# Fitting a nanobody to an acidic helix and its flanking loops

A surface that mixes carboxylates with exposed hydrocarbon poses an awkward problem: a binder has to cover the nonpolar parts without stripping water from charges it cannot compensate. The site on this target, a carrier domain-containing protein from Streptomyces, is such a surface, formed by an acidic helix and the loops on either side.

Target sequence: MPATESPVTAVPTTLERVAETILFVVEDTDSPIVPEAALGDLGIDSMSVVEILVQVEKRFGFQLQDAEVTGITTVQDILDAILRRQ

Starting nanobody (VHH), numbered sequentially along the chain: EVQLLESGGGEVQPGGSLRLSCAASGFKVRNYFMSWYRQAPGKQREWVSTIGIVGRTFYAESVKGRFTISRDNAKNTLYLQMSSLRAEDTAVYYCAKASYSDGPLISDEENYGYWGQGTLVTVKP

Computed backbone of the complex, before any changes:
């Protein structure tokens, strides 16, 4: 039986899961969600940031430390917090 | 209520081009993985192309270089630009919206909970 490669073997990346979480809360952003984007530059207000982080905790199954919350200003900061729990 | 409505299908000569549209309502296309599938008569439905939340695009090997998936977030519309069409591209084309999922491969039908009614593309012999 010949080996058959799937046309797509990709799964959602962590960035895509974080972007999905952000968009669940805010429905739109001012610019594309990329790792280096500051949450403020995406047009995300401080109340929405709090809700996004709550959703990240829920969906990825961990709790952010207070010091981590204070330090989160970019999409990459959220990604790094998730990576630290792997 | 989630709704997806495909349009733009029709008859075309081999080597021709068509652009399919999928007008979405009840959700924002930007927020989900969105896919095109197609089903030729008597065959299983097959995955064609996907566009992801952050703009990653994926194509079945049989359409790479000929088809381009895109979206217009302001119009809440997904597109499939088809060029260099061949007889084997004759099918009903469906657009599909993913559910939120941690689950399987982006191309797996199981990820797609909502489907349009389809638009027929016929490539003449």
């Amino acid at each position: 039986m010949p080996a058959t490669e799937s046309p797509v073997t990709a799964v959602p990346t962590t960035l895509e899961r974080v972007a999905e979480t952000i968009l669940f809360v805010v429905e739109d952003t001012d610019s594309p969600i990329v790792p280096e984007a500051a949450l403020g530059d995406l047009g995300i207000d401080s109340m929405s940031v709090v809700e996004i982080l709550v959703q990240v905790e829920k969906r990825f199954g961990f709790q952010l430390q207070d010091a981590e919350v204070t330090g989160i200003t970019t999409v990459q900061d959220i990604l790094d917090a998730i990576l630290r729990r792997q | 209520e989630v709704q997806l409505l495909e349009s733009g299908g029709g008859e075309v000569q081999p080597g021709g081009s068509l652009r399919l549209s999928c007008a979405a309502s009840g959700f924002k296309v930007r927020n989900y993985f969105m896919s095109w599938y197609r089903q030729a008569p008597g065959k299983q439905r097959e995955w064609v192309s996907t566009i992801g939340i952050v703009g990653r695009t994926f194509y079945a090997e049989s359409v790479k270089g000929r088809f381009t998936i895109s979206r217009d977030n302001a119009k809440n519309t997904l597109y499939l630009q088809m060029s260099s069409l061949r007889a084997e591209d004759t099918a009903v084309y469906y657009c599909a919206k993913a559910s939120y999922s941690d689950g399987p491969l982006i191309s797996d039908e199981e990820n797609y909970g909502y489907w349009g009614q389809g638009t027929l593309v016929t490539v003449k012999p």

All structures and binding effects described here are computed predictions, not experimental measurements.

At the start, CDR1 reaches the loop after the helix, where binder R30 pairs with target D28. CDR2 lies against the helix, and the end of CDR3 runs along target V8 to P12. Each variant is made from the running best, initially this design, and compared with it.

## Variant 1: N31W/Y100K

Binder N31, in CDR1, rests against target L23, while Y100, in CDR3, contacts target E20 and F24. The variant scores far below the starting design. It cannot be placed reliably on the target, so its contacts are unknown. Tryptophan may be too large here, or lysine may be a poor substitute for the aromatic ring.

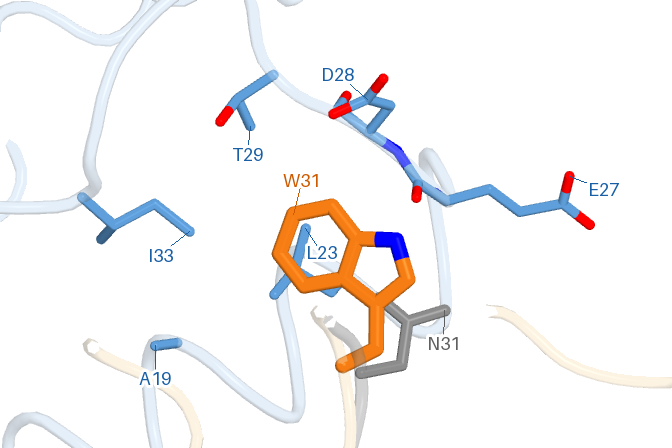
N31W overlaid on the earlier pose, with the old side chain gray, the new one orange and target residues, including L23, D28 and T29, blue. Here and below, any dashes link polar atoms that lie close in one sampled model; a bond that most other predictions lack is treated as absent in the text.

## Variant 2: K28Y/R56I

In CDR1, K28 only grazes target E27 and D28, whereas R56 in CDR2 forms a salt bridge with target E16. The pair is predicted to be very damaging, and no dependable binding geometry emerges. Losing the salt bridge is a plausible cause, although both mutations remove positive charge facing an acidic surface.

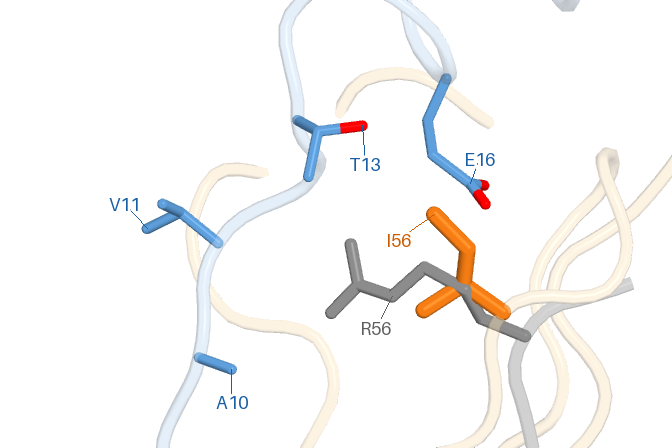
R56I beside target A10, V11, T13 and E16.

## Variant 3: N31P/S101G

Binder N31 touches target L23, and S101 in CDR3 lies just within reach of target E20. These mutations are expected to hurt, and the variant's placement is uncertain. Proline restricts the backbone and glycine loosens it, so either might disturb the shape of its loop.

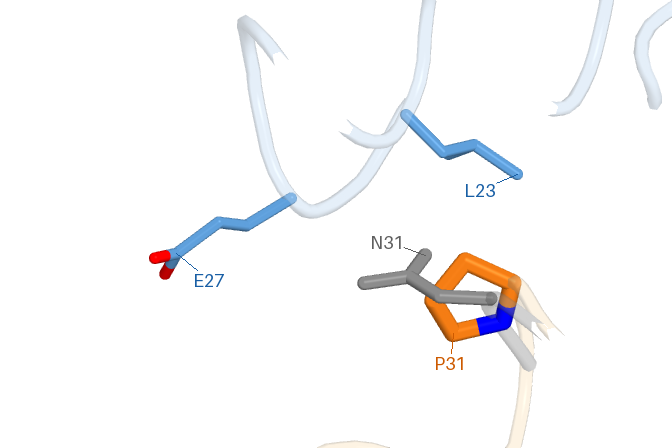
N31P overlaid on the earlier pose, near target L23 and E27.

## Variant 4: N31P/V54K

Proline again replaces the asparagine beside target L23, now with a mutation at CDR2's V54, which sits against target L15 and E16. The result scores far below the starting design, with no well-defined complex. The larger drop than in variant 3 suggests that lysine suits the nonpolar spot by target L15 poorly, even with a carboxylate nearby, but V54K is not tested alone.

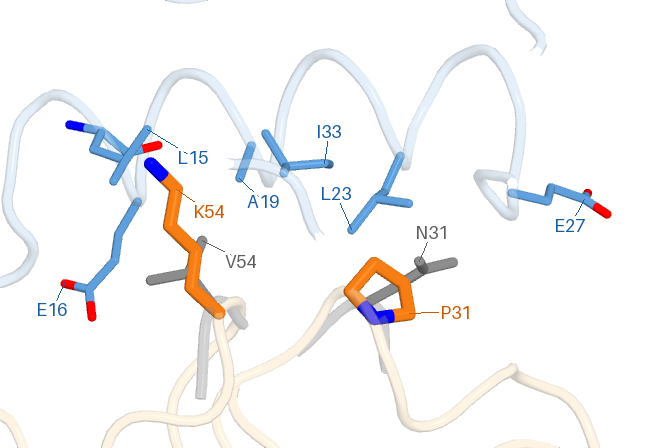
V54K and N31P overlaid on the earlier pose, with target L15, E16, A19 and L23.

## Variant 5: S101N/G103F

Both CDR3 residues make only glancing contact, S101 with target E20 and G103 with target V11. The combination is predicted to be helpful and becomes the running best.

N101 remains marginal, but F103 lies across target A10, P12 and E16, taking over the latter pair from binder F33. Binder I53 also gains target L23. The ring probably helps by covering the junction of loop and helix, though this variant does not separate the mutations.

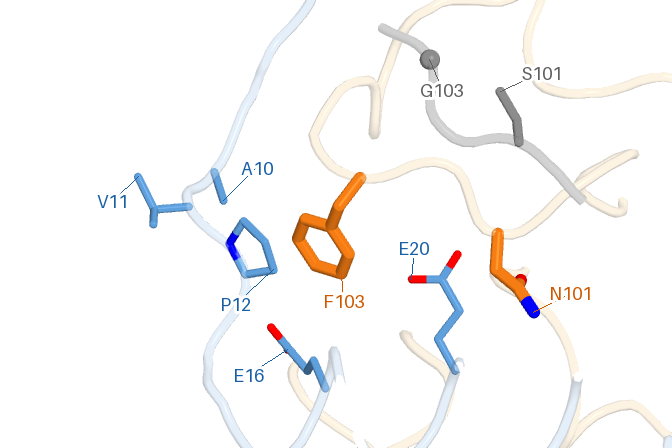
G103F and S101N near target A10, P12, E16 and E20, with the old binder overlaid on the new pose.

## Variant 6: I53R

I53, in CDR2, sits on the target helix against A19, E20 and L23. Arginine here is predicted to be very harmful, and leaves the nanobody without a reliable placement. Target E20 might look like a charge partner, but its neighbours are nonpolar, and the patch probably needs compact hydrocarbon more than a long, charged side chain.

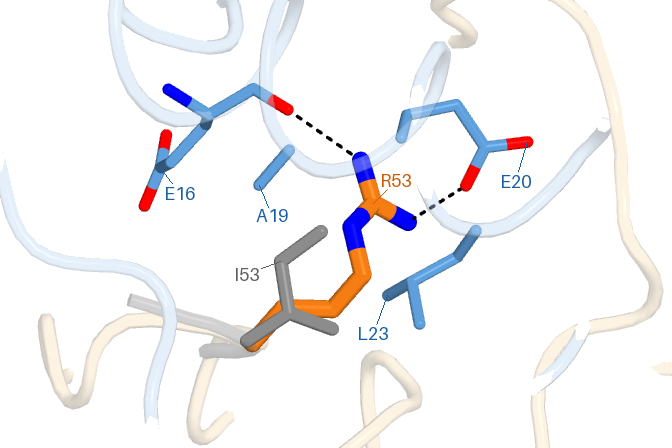
I53R facing target E16, A19, E20 and L23.

## Variant 7: D102F/I106Y

In CDR3, D102 has no lasting contact, while I106 touches target A10 and shares a main-chain hydrogen bond with target V8. The variant scores above the running best, and both mutations carry forward.

F102 now leans on target E20, and Y106 covers target V8 and A10. Elsewhere, binder N31 gains hydrogen bonds to target T29, and N101 reaches target L23. Exchanging a carboxylate near the acidic helix for a ring may relieve repulsion and add contact, but tyrosine could contribute too.

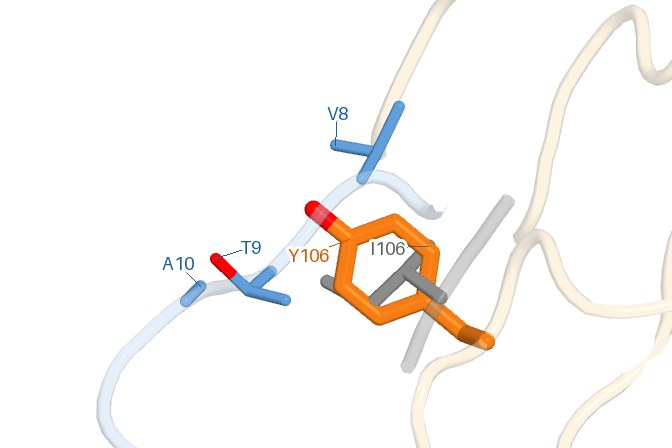
I106Y alongside target V8, T9 and A10.

## Variant 8: N101T/F103G

Binder N101 contacts target L23. F103 covers target P12 and E16, and its backbone hydrogen-bonds to target E20. Replacing both is expected to hurt badly.

The nanobody shifts: T101 now supplies the backbone bond to target E20, G103 hardly reaches target P12, and binder R30 loses its packing against target D30 and P32. Removing the ring may unseat the interface as far away as CDR1, although threonine may share the blame.

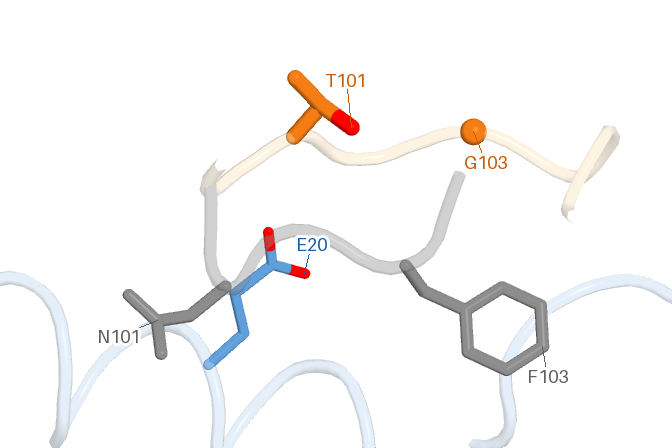
F103G and N101T near target E20, with the old binder overlaid on the new pose.

## Variant 9: F103G/Y106I

This restores the starting residues in place of F103, on target P12 and E16, and Y106, on target V8 and A10. The reversion scores below the running best.

I106 regains its main-chain bond to target A10 and, in a shifted pose, contacts target V11 and P12. Binder F33 returns to target E16. These contacts may partly replace the missing ring, which would explain a milder loss than in variant 8.

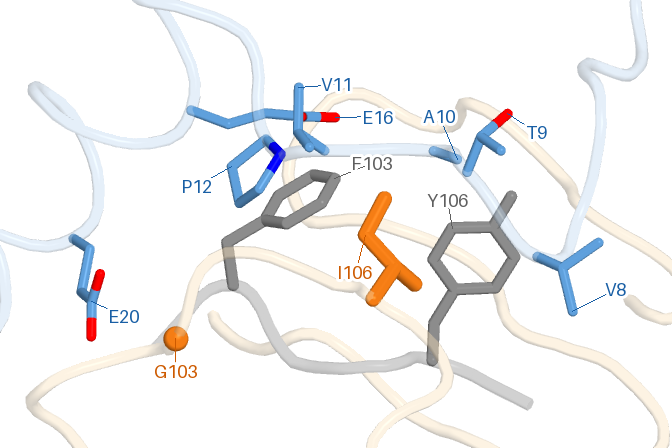
Y106I and F103G with target V8 through P12, E16 and E20.

## Variant 10: V54L/L105R

Binder V54 meets target L15 and E16, and L105 in CDR3 rests on target P7 and T9. Together the mutations are predicted to be highly damaging.

L54 adds target A19, and R105 hydrogen-bonds to the backbone of target V8, so the local contacts do not explain the loss. However, the nanobody moves, and binder R30 loses contacts with target D30 and S31. A larger residue against the helix might lever CDR1 away.

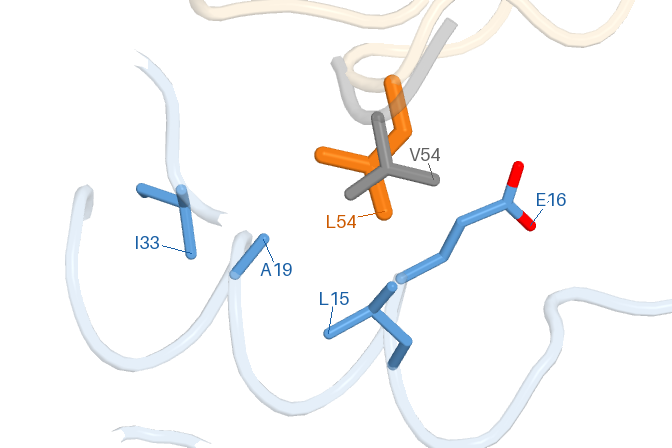
V54L among target L15, E16, A19 and I33.

## Variant 11: N101I/L105W

Before mutation, binder N101 touches target L23, and L105 touches target P7 and T9. This variant scores below the running best.

I101 contacts target E20 and L23, while W105 keeps only target T9. The pose changes, and binder N31 loses its hydrogen bonds to target T29. The extra hydrophobic bulk apparently fails to repay the disturbance to CDR1.

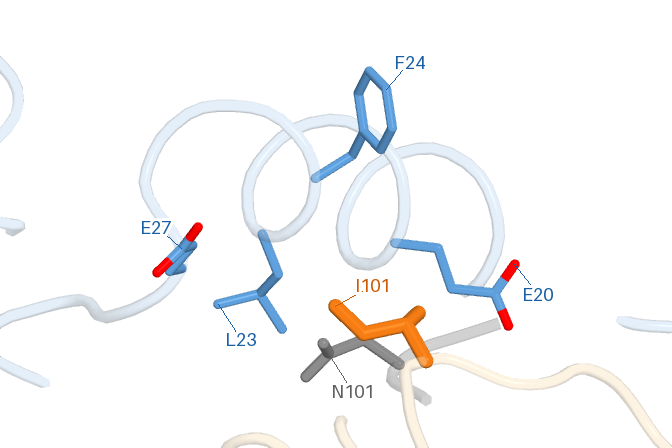
N101I near target E20, L23, F24 and E27.

## Variant 12: K28H/V54A

Binder K28 skims target D28, and V54 is seated against target L15 and E16. The pair is expected to hurt severely, and no trustworthy pose results. Alanine may underfill the space at the helix, though losing lysine's charge could also matter. Lysine, leucine and alanine at position 54 all accompany large losses, each alongside another mutation.

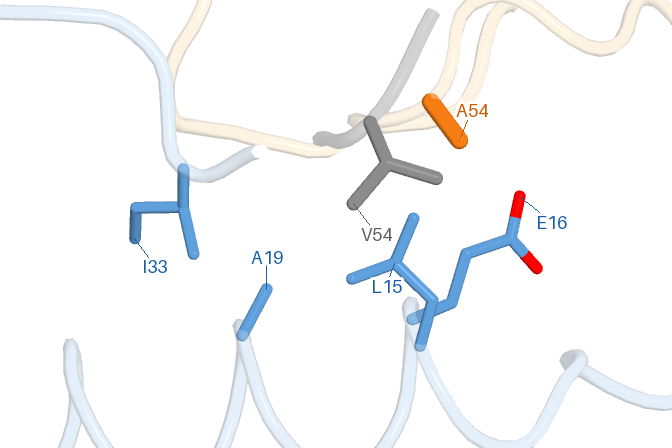
V54A beside target L15, E16, A19 and I33.

## Variant 13: R30L/I53K

Binder R30 pairs with target D28, hydrogen-bonds to the backbone of target T29 and D30, and extends along the loop to target P32. I53 covers target A19, E20 and L23. The variant falls far below the running best, with its placement unresolved. Lysine at 53 probably repeats arginine's problem there, and a leucine side chain at 30 cannot form hydrogen bonds.

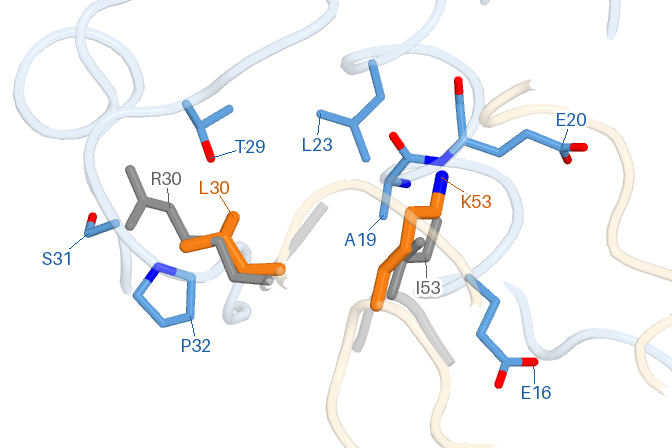
I53K and R30L overlaid on the earlier pose, with target A19, E20, L23, T29 and P32.

## Variant 14: R30H

Only binder R30 changes, the residue that bridges to target D28 and lies along the following loop. Histidine is predicted to be advantageous and joins the running best.

H30 keeps the hydrogen bond to the backbone of target T29 and rests against target S31 and P32, without the salt bridge. That ion pair thus seems dispensable. A compact polar ring may fit this loop while giving up less conformational freedom than arginine.

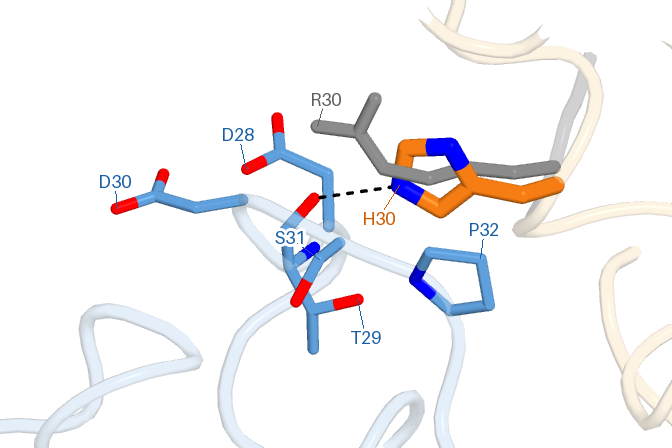
R30H against the target loop from D28 to P32.

## Variant 15: H30K/F103G

Binder H30 engages target T29, S31 and P32, while F103 spans target A10, P12 and E16. Mutating both is predicted to be very harmful.

In the displaced pose, K30 and G103 scarcely meet the target, and binder N31 loses its bonds to target T29. Both ends of the site seem to lose support, but the cost cannot be divided between the mutations from this variant alone.

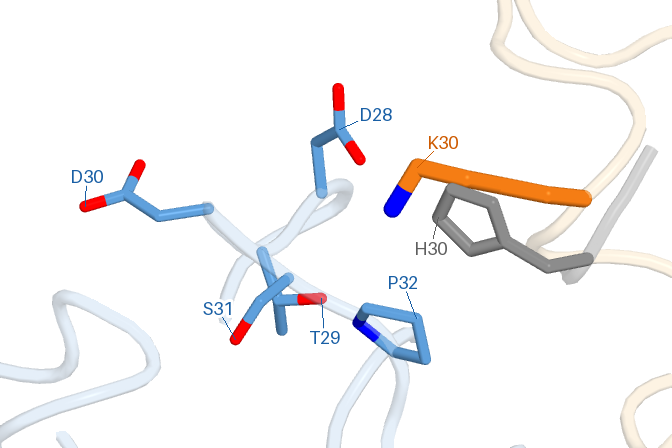
H30K with target D28, T29, S31 and P32.

## Variant 16: H30K

Here lysine alone replaces the histidine that contacts target T29, S31 and P32. The variant scores far below the running best.

K30 makes a salt bridge with target D28 and hydrogen bonds to target T29, but misses target P32. Binder N31 switches its hydrogen bonding from target T29 to D28, and binder K28 also pairs with that aspartate. The likely lesson is that new ion pairs do not compensate for the close fit of H30 and N31.

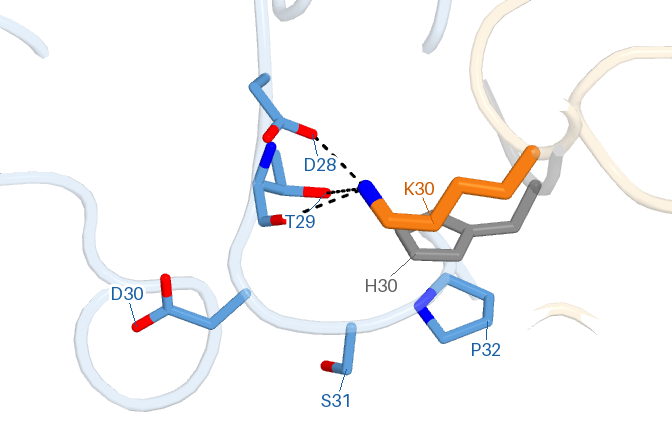
H30K beside the target segment D28 to P32.

## Variant 17: L105D/S107P

In CDR3, L105 touches target T9, and S107 hydrogen-bonds to the backbone of target V8. The mutations are expected to help, and both enter the running best.

D105 and P107 each contact target T9. The serine's hydrogen bond is gone, but binder Y106 gains one to the backbone of target A10. Proline may stiffen the loop in a shape that positions the tyrosine; the contacts reveal no clear benefit from aspartate.

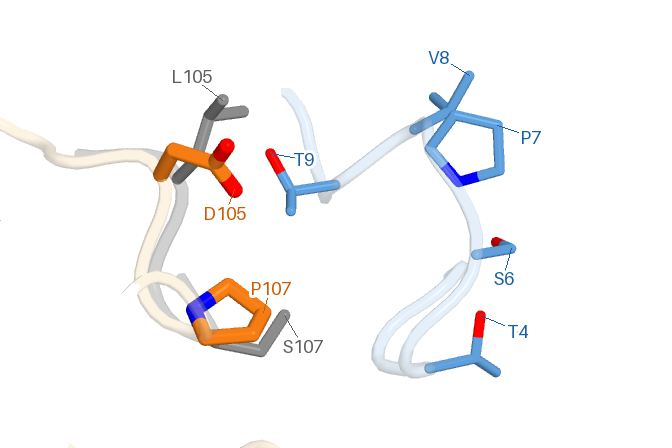
S107P and L105D near target S6, P7, V8 and T9.

## Variant 18: R56M/Y106L

Binder R56 pairs with target E16 and hydrogen-bonds to the backbone of target V11. Y106 lies against target T9 and bonds to the backbone of target A10. Their replacement is predicted to be severely damaging.

M56 only brushes target E16, L106 has no persistent contact, and binder F103 loses its backbone bond to target E20. Neither new side chain can supply the lost polar interactions, which probably explains the result and agrees with variant 2.

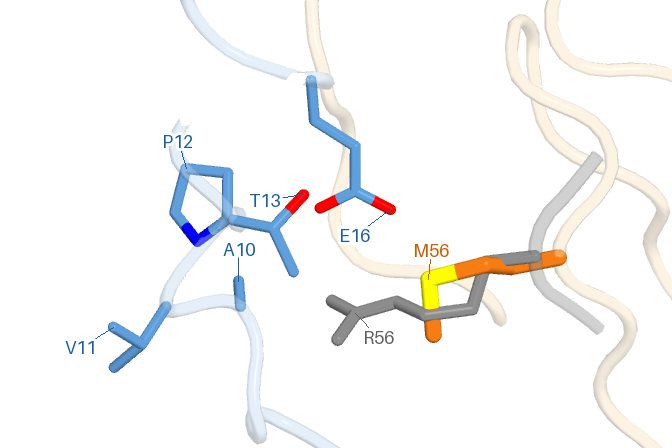
R56M near target A10, V11, P12 and E16.

## Variant 19: P104G/Y106H

P104 in CDR3 makes no consistent contact, while Y106 engages target T9 and A10. The pair scores below the running best.

G104 stays off the target, and H106 merely grazes target V8. As the pose moves, binder N101 loses target L23 and F103 loses target V11. Histidine may be too short to reproduce tyrosine's hydrogen bond, and glycine may slacken the loop.

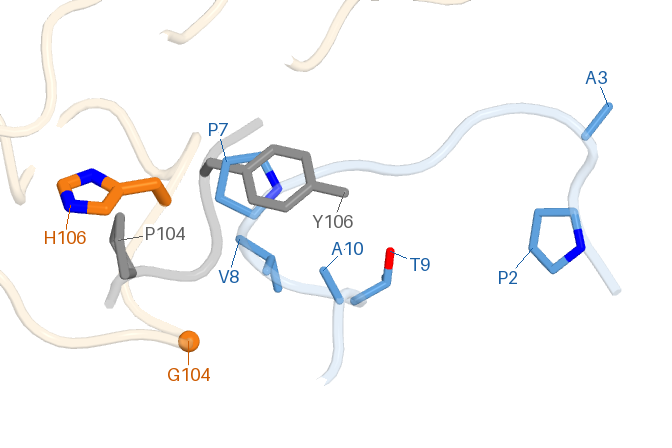
Y106H and P104G with target P7, V8, T9 and A10.

## What this target wants from a binder

The overall best is variant 17, carrying R30H/S101N/D102F/G103F/L105D/I106Y/S107P. It scores far above the starting design, and its interface is predicted with confidence.

Final sequence: EVQLLESGGGEVQPGGSLRLSCAASGFKVHNYFMSWYRQAPGKQREWVSTIGIVGRTFYAESVKGRFTISRDNAKNTLYLQMSSLRAEDTAVYYCAKASYNFFPDYPDEENYGYWGQGTLVTVKP

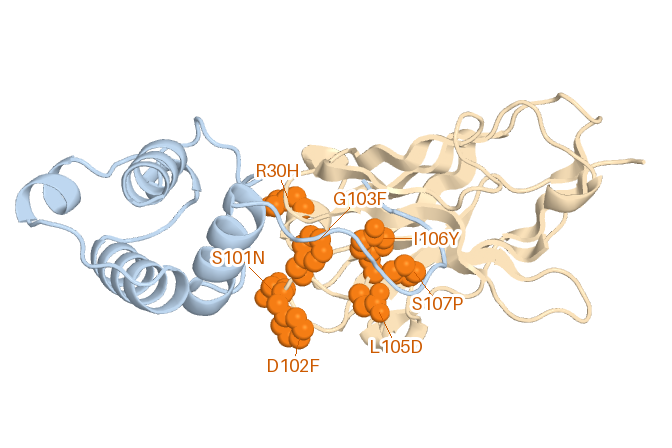
The final complex, with the target pale blue, the binder pale orange and side chains that differ from the start as orange spheres.

Despite the target's acidity, the predictions favor nonpolar cover for its helix: binder I53 over target A19 and L23, and the compact V54 against target L15. They also favor aromatic residues in CDR3, with F102 on target E20, F103 across target P12 and E16, and Y106 bonding to the backbone of target A10, perhaps supported by P107. These CDR3 mutations arrive in pairs, so their individual shares remain inferred.

The favored polar groups are precisely placed. Binder R56 links target E16 with the backbone of target V11. In CDR1, H30 and N31 hydrogen-bond to target T29, with the histidine also resting against target S31 and P32.

The clearest things to avoid are arginine at binder position 53 and lysine at 30, each predicted to be very harmful alone. Paired mutations also argue against resizing V54, making position 56 nonpolar, returning 103 to glycine, or putting proline or tryptophan at 31. At this site, the predictions favor close fit and hydrogen bonds to the target's backbone over added positive charge.